# Mutating a minibinder against an ACT domain-containing protein

The target was an ACT domain-containing protein from an Armatimonadota bacterium.

Target sequence: MTDRTSIETARGISGVEVSLGHALVVVSGLSEEAWGQRMLEALGALKDADHSIDFLKVSSSGFSFVVPESQASSARDALCAAGFDAVVKEGRAILIVRAPNIRDESGLVARIAQLVVRSGATIEQVGDMHSSVQVVVEAAKVERAASVLRDCIGMVEIL

Starting binder: SPFKLNVDPLVEILKVILEMIKKIKENNEDEAKKTFTAKDSDGEDVDIKIDMEPDKKNDRYDVEVDLTDKDGDERLFVVVRGGVINIIPRRR

Every structure and binding outcome here was computed, with no experimental measurement behind it.

## The binder's tail and sheet

The first variant, R91N, changed the binder's Arg91, a tail residue with no stable hold on the target. The predicted interaction kept the strength of the reference, meaning the best design so far, here the starting one. Asn91 found no partner either. The neighbouring Arg92 picked up contacts, including a salt bridge to target Asp54, but to no net benefit, and the mutation was dropped.

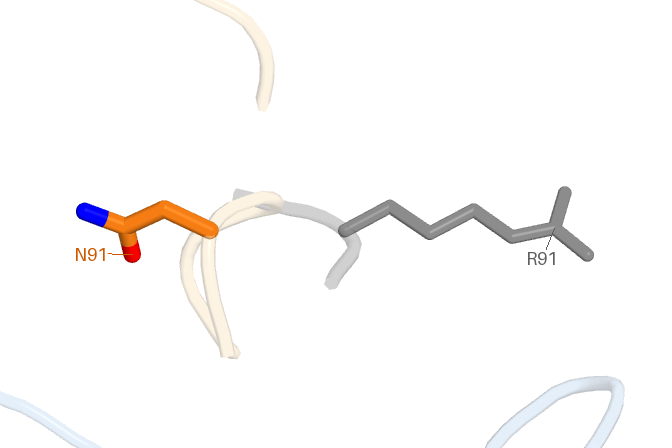
R91N, with the old binder laid onto the new pose and no target residue near enough to draw; close-ups show the old side chain in gray, the new one in orange and target residues in blue. Throughout, dashed lines are the polar contacts of just the one model drawn; the text counts only contacts that most of the models share.

P54V replaced a proline in the binder's second strand that also lacked a consistent target contact. The computed call was that binding went down, so the proline stayed. The valine did not engage the target either, and the contacts left the loss unexplained.

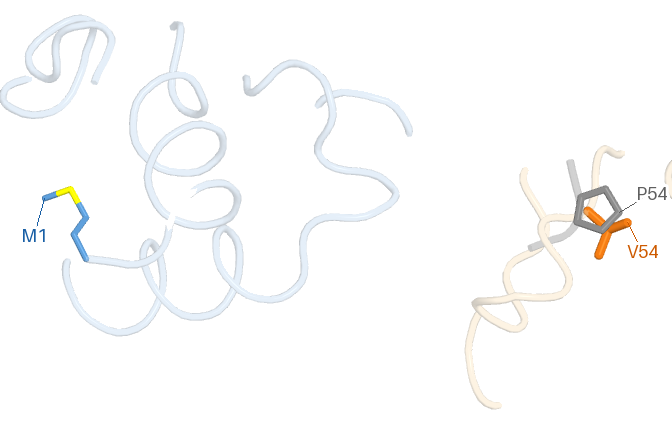
P54V, shown with target Met1.

D55A/I88F altered the binder's Asp55, which had no regular partner, and Ile88, which lay in the fifth strand against target Phe55, Met129 and Gln134. The pair was predicted to make a tighter binder and became the reference. Ala55 only grazed target Arg103, while Phe88 kept the isoleucine's partners and reached target Gly127 and Asp128 as well. Elsewhere, binder Asp62 and the Val63 backbone engaged target His130, and binder Phe77 met target Met129, although binder Arg60 lost its salt bridge to target Asp128. The larger ring may have seated the sheet better, but this variant alone could not apportion the credit.

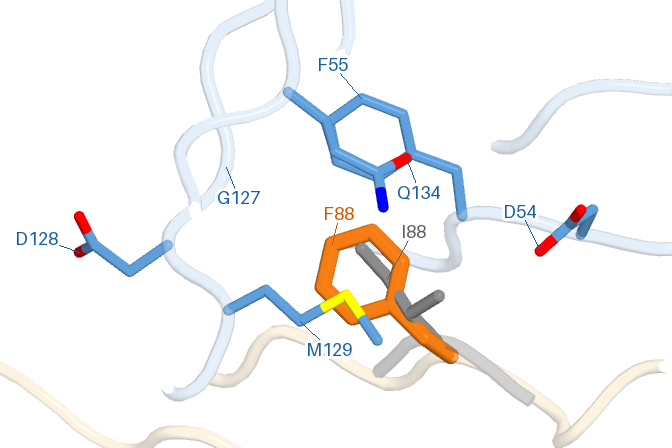
I88F among target Asp54, Phe55, Gly127, Asp128, Met129 and Gln134.

## The sheet facing target Met129 and His130

D62V removed a third-strand carboxylate that formed a salt bridge with target Arg103 and rested against both it and target His130. Predicted binding was reduced, and the reference stood. Val62 still touched the histidine but let go of the arginine, and the backbone hydrogen bonds from binder Val63 and Val78 to target His130 disappeared. The charge pair probably helped hold this part of the sheet in place.

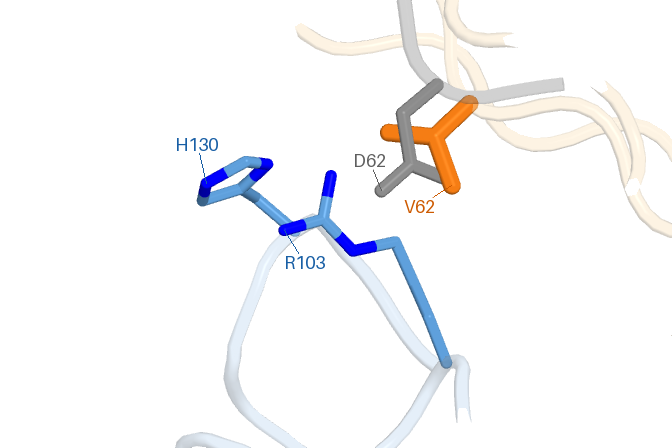
D62V beside target Arg103 and His130.

F88I took away the ring that spanned target Phe55, Gly127 to Met129, and Gln134, while leaving binder Ala55 in place. What this did in the model was reduce binding. Isoleucine fell short of target Gly127 and Asp128, and the backbone bonds to target His130 were again lost. This reversion isolated a contribution from Phe88, which was kept, and suggested that its broad ring covered the patch better than a shorter, branched side chain.

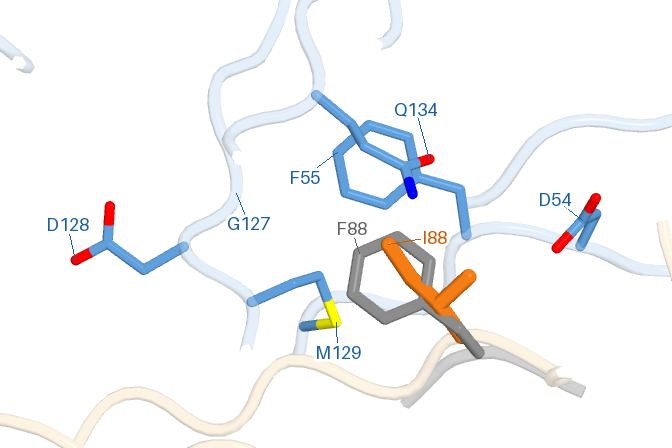
F88I among target Asp54, Phe55, Gly127, Asp128, Met129 and Gln134.

V78N put an amide in the fourth strand, where the valine had hydrogen-bonded to target His130 through its backbone. The computed verdict was strongly detrimental, and the variant was discarded. The binder could not be placed reliably on the target, so there were no new contacts to read. Asparagine suits strands less well than valine and may have unsettled the binder's own sheet.

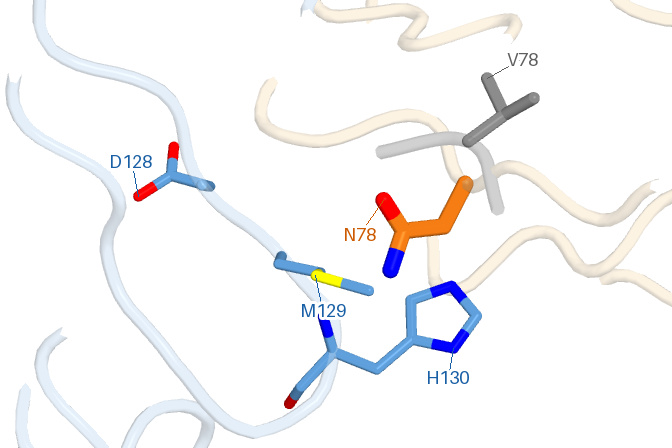
V78N laid onto the earlier design's pose, with target Asp128, Met129 and His130.

N86S shortened a fifth-strand side chain that leaned on target Gly127. The modelled interaction lost strength against the reference, so Asn86 remained. Serine merely brushed target Leu56 and Lys57, and binder Asp62, Val63 and Val78 lost contacts with target His130. The salt bridge from binder Arg60 to target Asp128 returned without making up the difference. The asparagine's extra reach seemed to help seat the sheet.

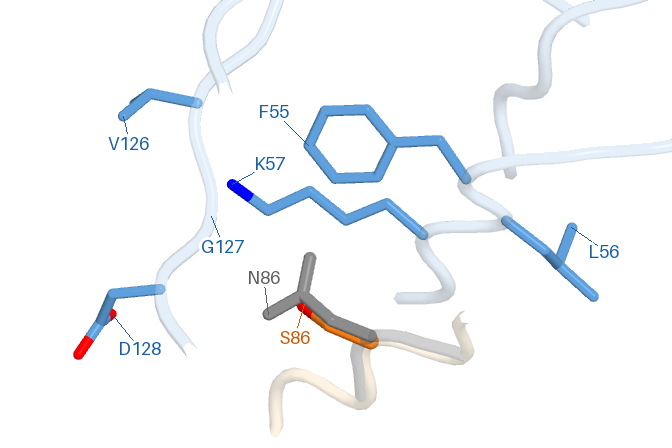
N86S with target Phe55, Leu56, Lys57, Val126, Gly127 and Asp128.

## The first helix and the adjoining strands

L10F/R91L changed Leu10 in the binder's first helix, in light contact with target Leu43 and Leu56, along with the unengaged Arg91. The prediction was that binding went down, and neither mutation was kept. Phe10 pressed more fully against those leucines and Leu91 skimmed target Met129, but the backbone bonds to target His130 went, as did binder Asn86's contact with target Gly127. Extra bulk under the helix may have displaced the sheet, though the two mutations were not separated.

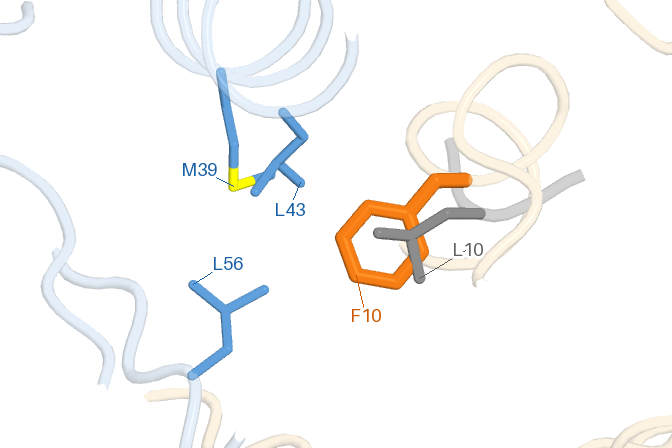
L10F facing target Met39, Leu43 and Leu56.

L10A/D62H trimmed the same lightly engaged leucine and replaced the aspartate paired with target Arg103. This was predicted to make a much looser binder and was set aside. Ala10 made no lasting contact, and His62 retained only target His130, whose bonds to the binder backbone were lost. As with D62V, breaking the charge pair was a plausible cause, but the smaller helix residue could have contributed too.

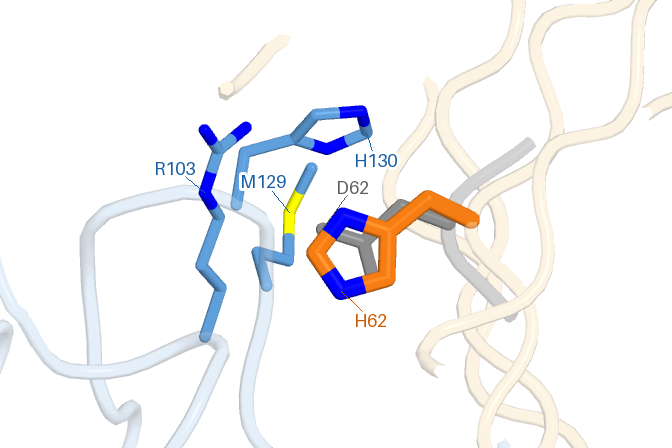
D62H near target Arg103, Met129 and His130.

V79K introduced a charge where the fourth-strand valine sat against target Asp128 and Met129. Binding afterwards was computed to be reduced, so Val79 was retained. Lysine made only glancing contact with the aspartate, without a salt bridge, and binder Arg60 lost its hydrogen bond to the target Met129 backbone. Despite the nearby acid, this site apparently preferred compact, nonpolar packing.

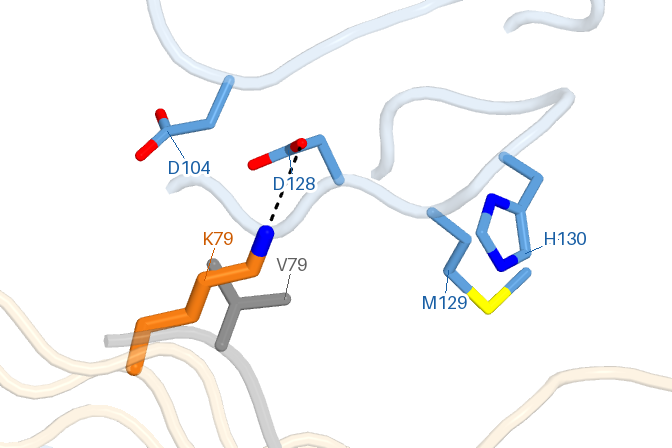
V79K with target Asp104, Asp128, Met129 and His130.

P54Y returned to the second-strand proline, which in this reference just reached target Arg103. It essentially left predicted binding as it was and was not adopted. Tyrosine made the same marginal contact. Since tyrosine was tolerated where valine had not been, albeit in a different background, proline itself did not appear essential.

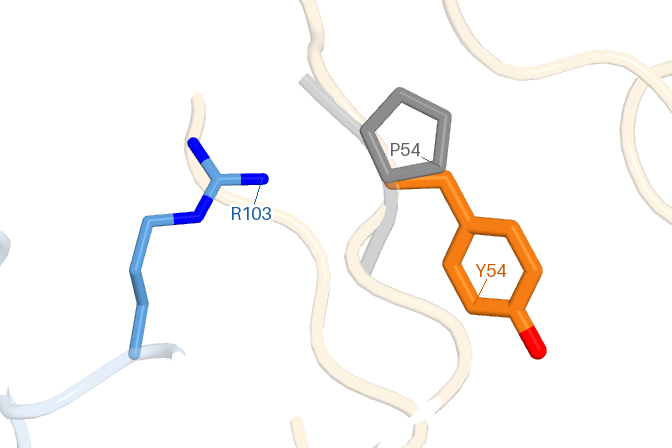
P54Y beside target Arg103.

L10F/V63A enlarged the helix leucine that grazed target Leu43 and Leu56, and shrank the valine whose backbone bonded to target His130. The predicted verdict was severely detrimental, and the reference was unchanged. The binder shifted on the target: Phe10 settled against target Ile53 and Leu56, Ala63 lost steady contact, and binder Val7 paired with target His51 while binder Val11 left target Leu40. Alanine offers the same backbone groups as valine, so the lost bond probably reflected altered seating, which either mutation could have caused.

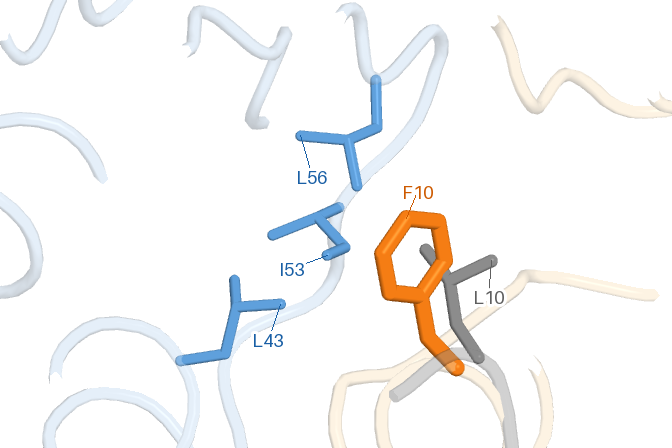
L10F, with the old binder laid onto the new pose, near target Leu43, Ile53 and Leu56.

V84M lengthened a fifth-strand residue that lay against target Lys57. The modelled interaction lost a great deal of strength, and valine stayed. Methionine contacted target Ser59 instead, binder Val79 came off target Asp128, and the backbone bonds to target His130 were lost. Next to the backbone pairing between binder Ile85 and target Val58, a short, β-branched side chain may have been a better fit than a long, flexible one.

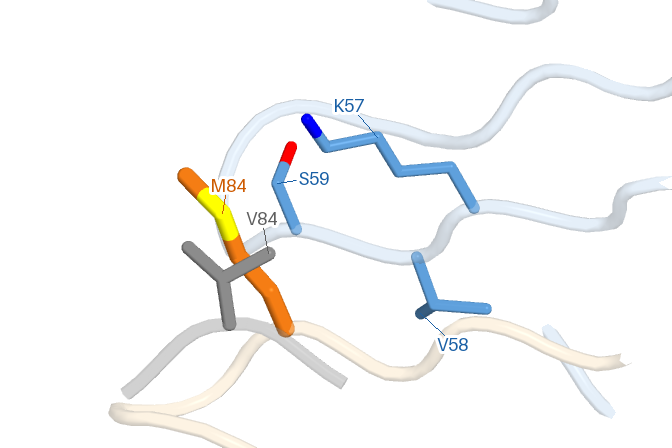
V84M along target Lys57, Val58 and Ser59.

## Around target Arg103 and Ile53 to Leu56

A55N gave a polar side chain to the binder position where alanine scarcely reached target Arg103. The computed call was that binding went up, and this became the reference. Asn55 hydrogen-bonded to the backbone of target Arg103 and to target Asp104. Binder Val11 also met target Gly36, and binder Arg60 regained its salt bridge to target Asp128. A neutral amide, able to donate and accept hydrogen bonds, likely suited this patch of mixed charge.

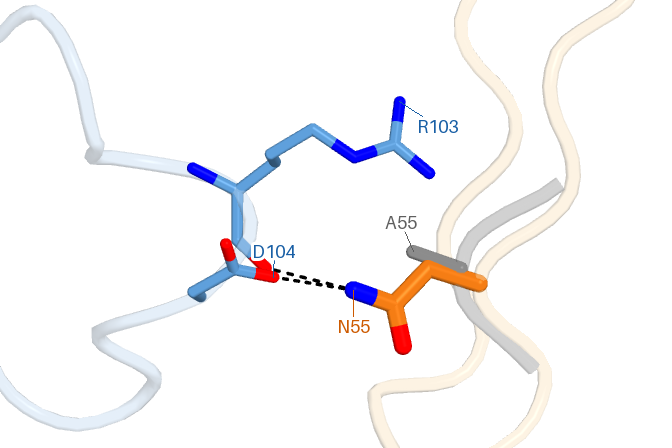
A55N beside target Arg103 and Asp104.

L10R placed a charge where the helix leucine lightly touched target Met39, Leu43 and Leu56. It was predicted to make a far looser binder and was rejected. Arg10 found the backbone of target Ile53, but binder Lys4 and Glu53 lost their salt bridges to target Asp50 and Arg103, respectively, and binder Asn55 lost its bond to target Asp104. The new hydrogen bond probably could not repay the cost of putting a charge in such hydrophobic surroundings.

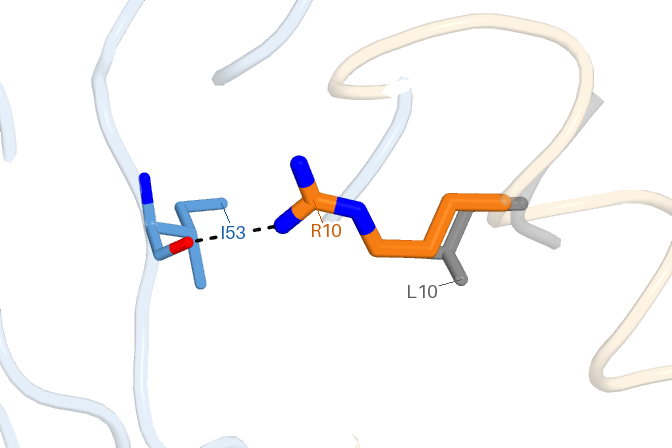
L10R, with the old binder laid onto the new pose, next to target Ile53.

P89W exchanged a fifth-strand proline resting on target Asp54 for a large aromatic residue. Predicted binding was about unchanged, and the proline was kept. Trp89 added a backbone hydrogen bond to that aspartate and packing against target Leu56, while binder Val7 lost contact with target Lys47. The contacts did not show why the additions brought no clear gain.

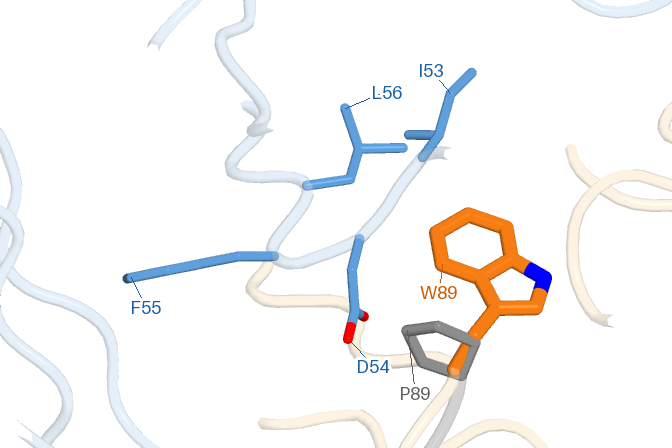
P89W with target Ile53, Asp54, Phe55 and Leu56.

E53D shortened a binder glutamate that engaged target Arg103 through packing, a salt bridge and a backbone hydrogen bond. In the model it basically left binding as it was, so Glu53 remained. Aspartate gave up the backbone bond but preserved the packing and the charge pair, suggesting that side-chain length mattered little here.

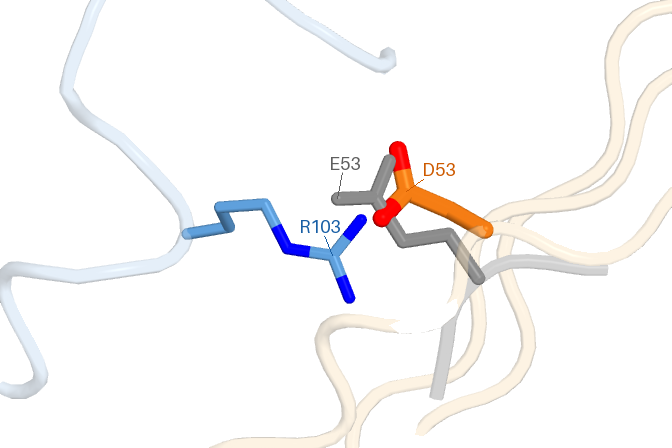
E53D beside target Arg103.

N55Y replaced the binder asparagine that hydrogen-bonded to target Asp104 and the Arg103 backbone. The computed verdict was beneficial, and the variant became the reference. Tyr55 both lay against target Arg103 and hydrogen-bonded to it, while the bond to target Asp104 and binder Glu53's contacts with the arginine were lost. An aromatic ring with a hydroxyl is a good chemical partner for arginine, and here that apparently outweighed the losses.

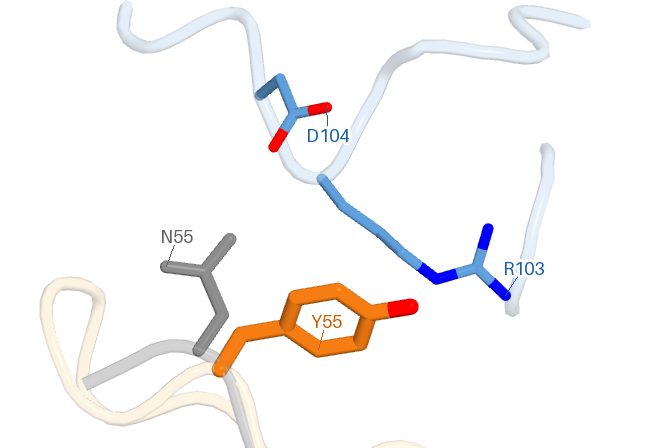
N55Y beside target Arg103 and Asp104.

## The interface as a whole

The best design overall carried D55Y/I88F relative to the start. It was predicted to bind far better than the starting binder, with a confidently modelled interface.

Final binder: SPFKLNVDPLVEILKVILEMIKKIKENNEDEAKKTFTAKDSDGEDVDIKIDMEPYKKNDRYDVEVDLTDKDGDERLFVVVRGGVINIFPRRR

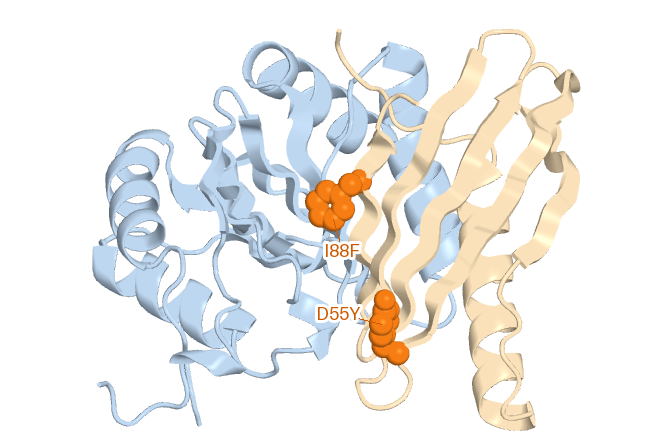
The whole final complex, with the target in pale blue, the binder in pale orange and side chains that differ from the start as orange spheres.

The predictions favored a binder whose fifth strand paired with the target's backbone, Ile85 with target Val58 and Ile87 with target Leu56. Along that strand they preferred a compact valine at 84, asparagine over serine at 86, and an aromatic ring at 88 to cover target Phe55, Asp128, Met129 and Gln134. In the neighbouring strands they favored a small nonpolar residue at 79 and keeping the valines at 63 and 78, whose backbone bonds to target His130 vanished in many of the variants predicted to be weaker.

Around target Arg103, the models favored an acid at binder position 62 and a neutral hydrogen-bonding residue at 55, with tyrosine the best of those tried. Against the target's helix they kept a hydrophobic face of binder Val7, Val11 and Leu14, flanked by salt bridges from binder Lys4 and Asp8 to target Asp50 and Lys47. Leucine remained the safest choice at binder position 10, although only arginine was tested there alone.

The predictions argued against a positive charge at binder position 10 or 79, asparagine at 78, methionine at 84 and loss of the acid at 62. Extra contacts near the binder's tail earned little, and local gains generally did not pay when the sheet lost its hold on target His130.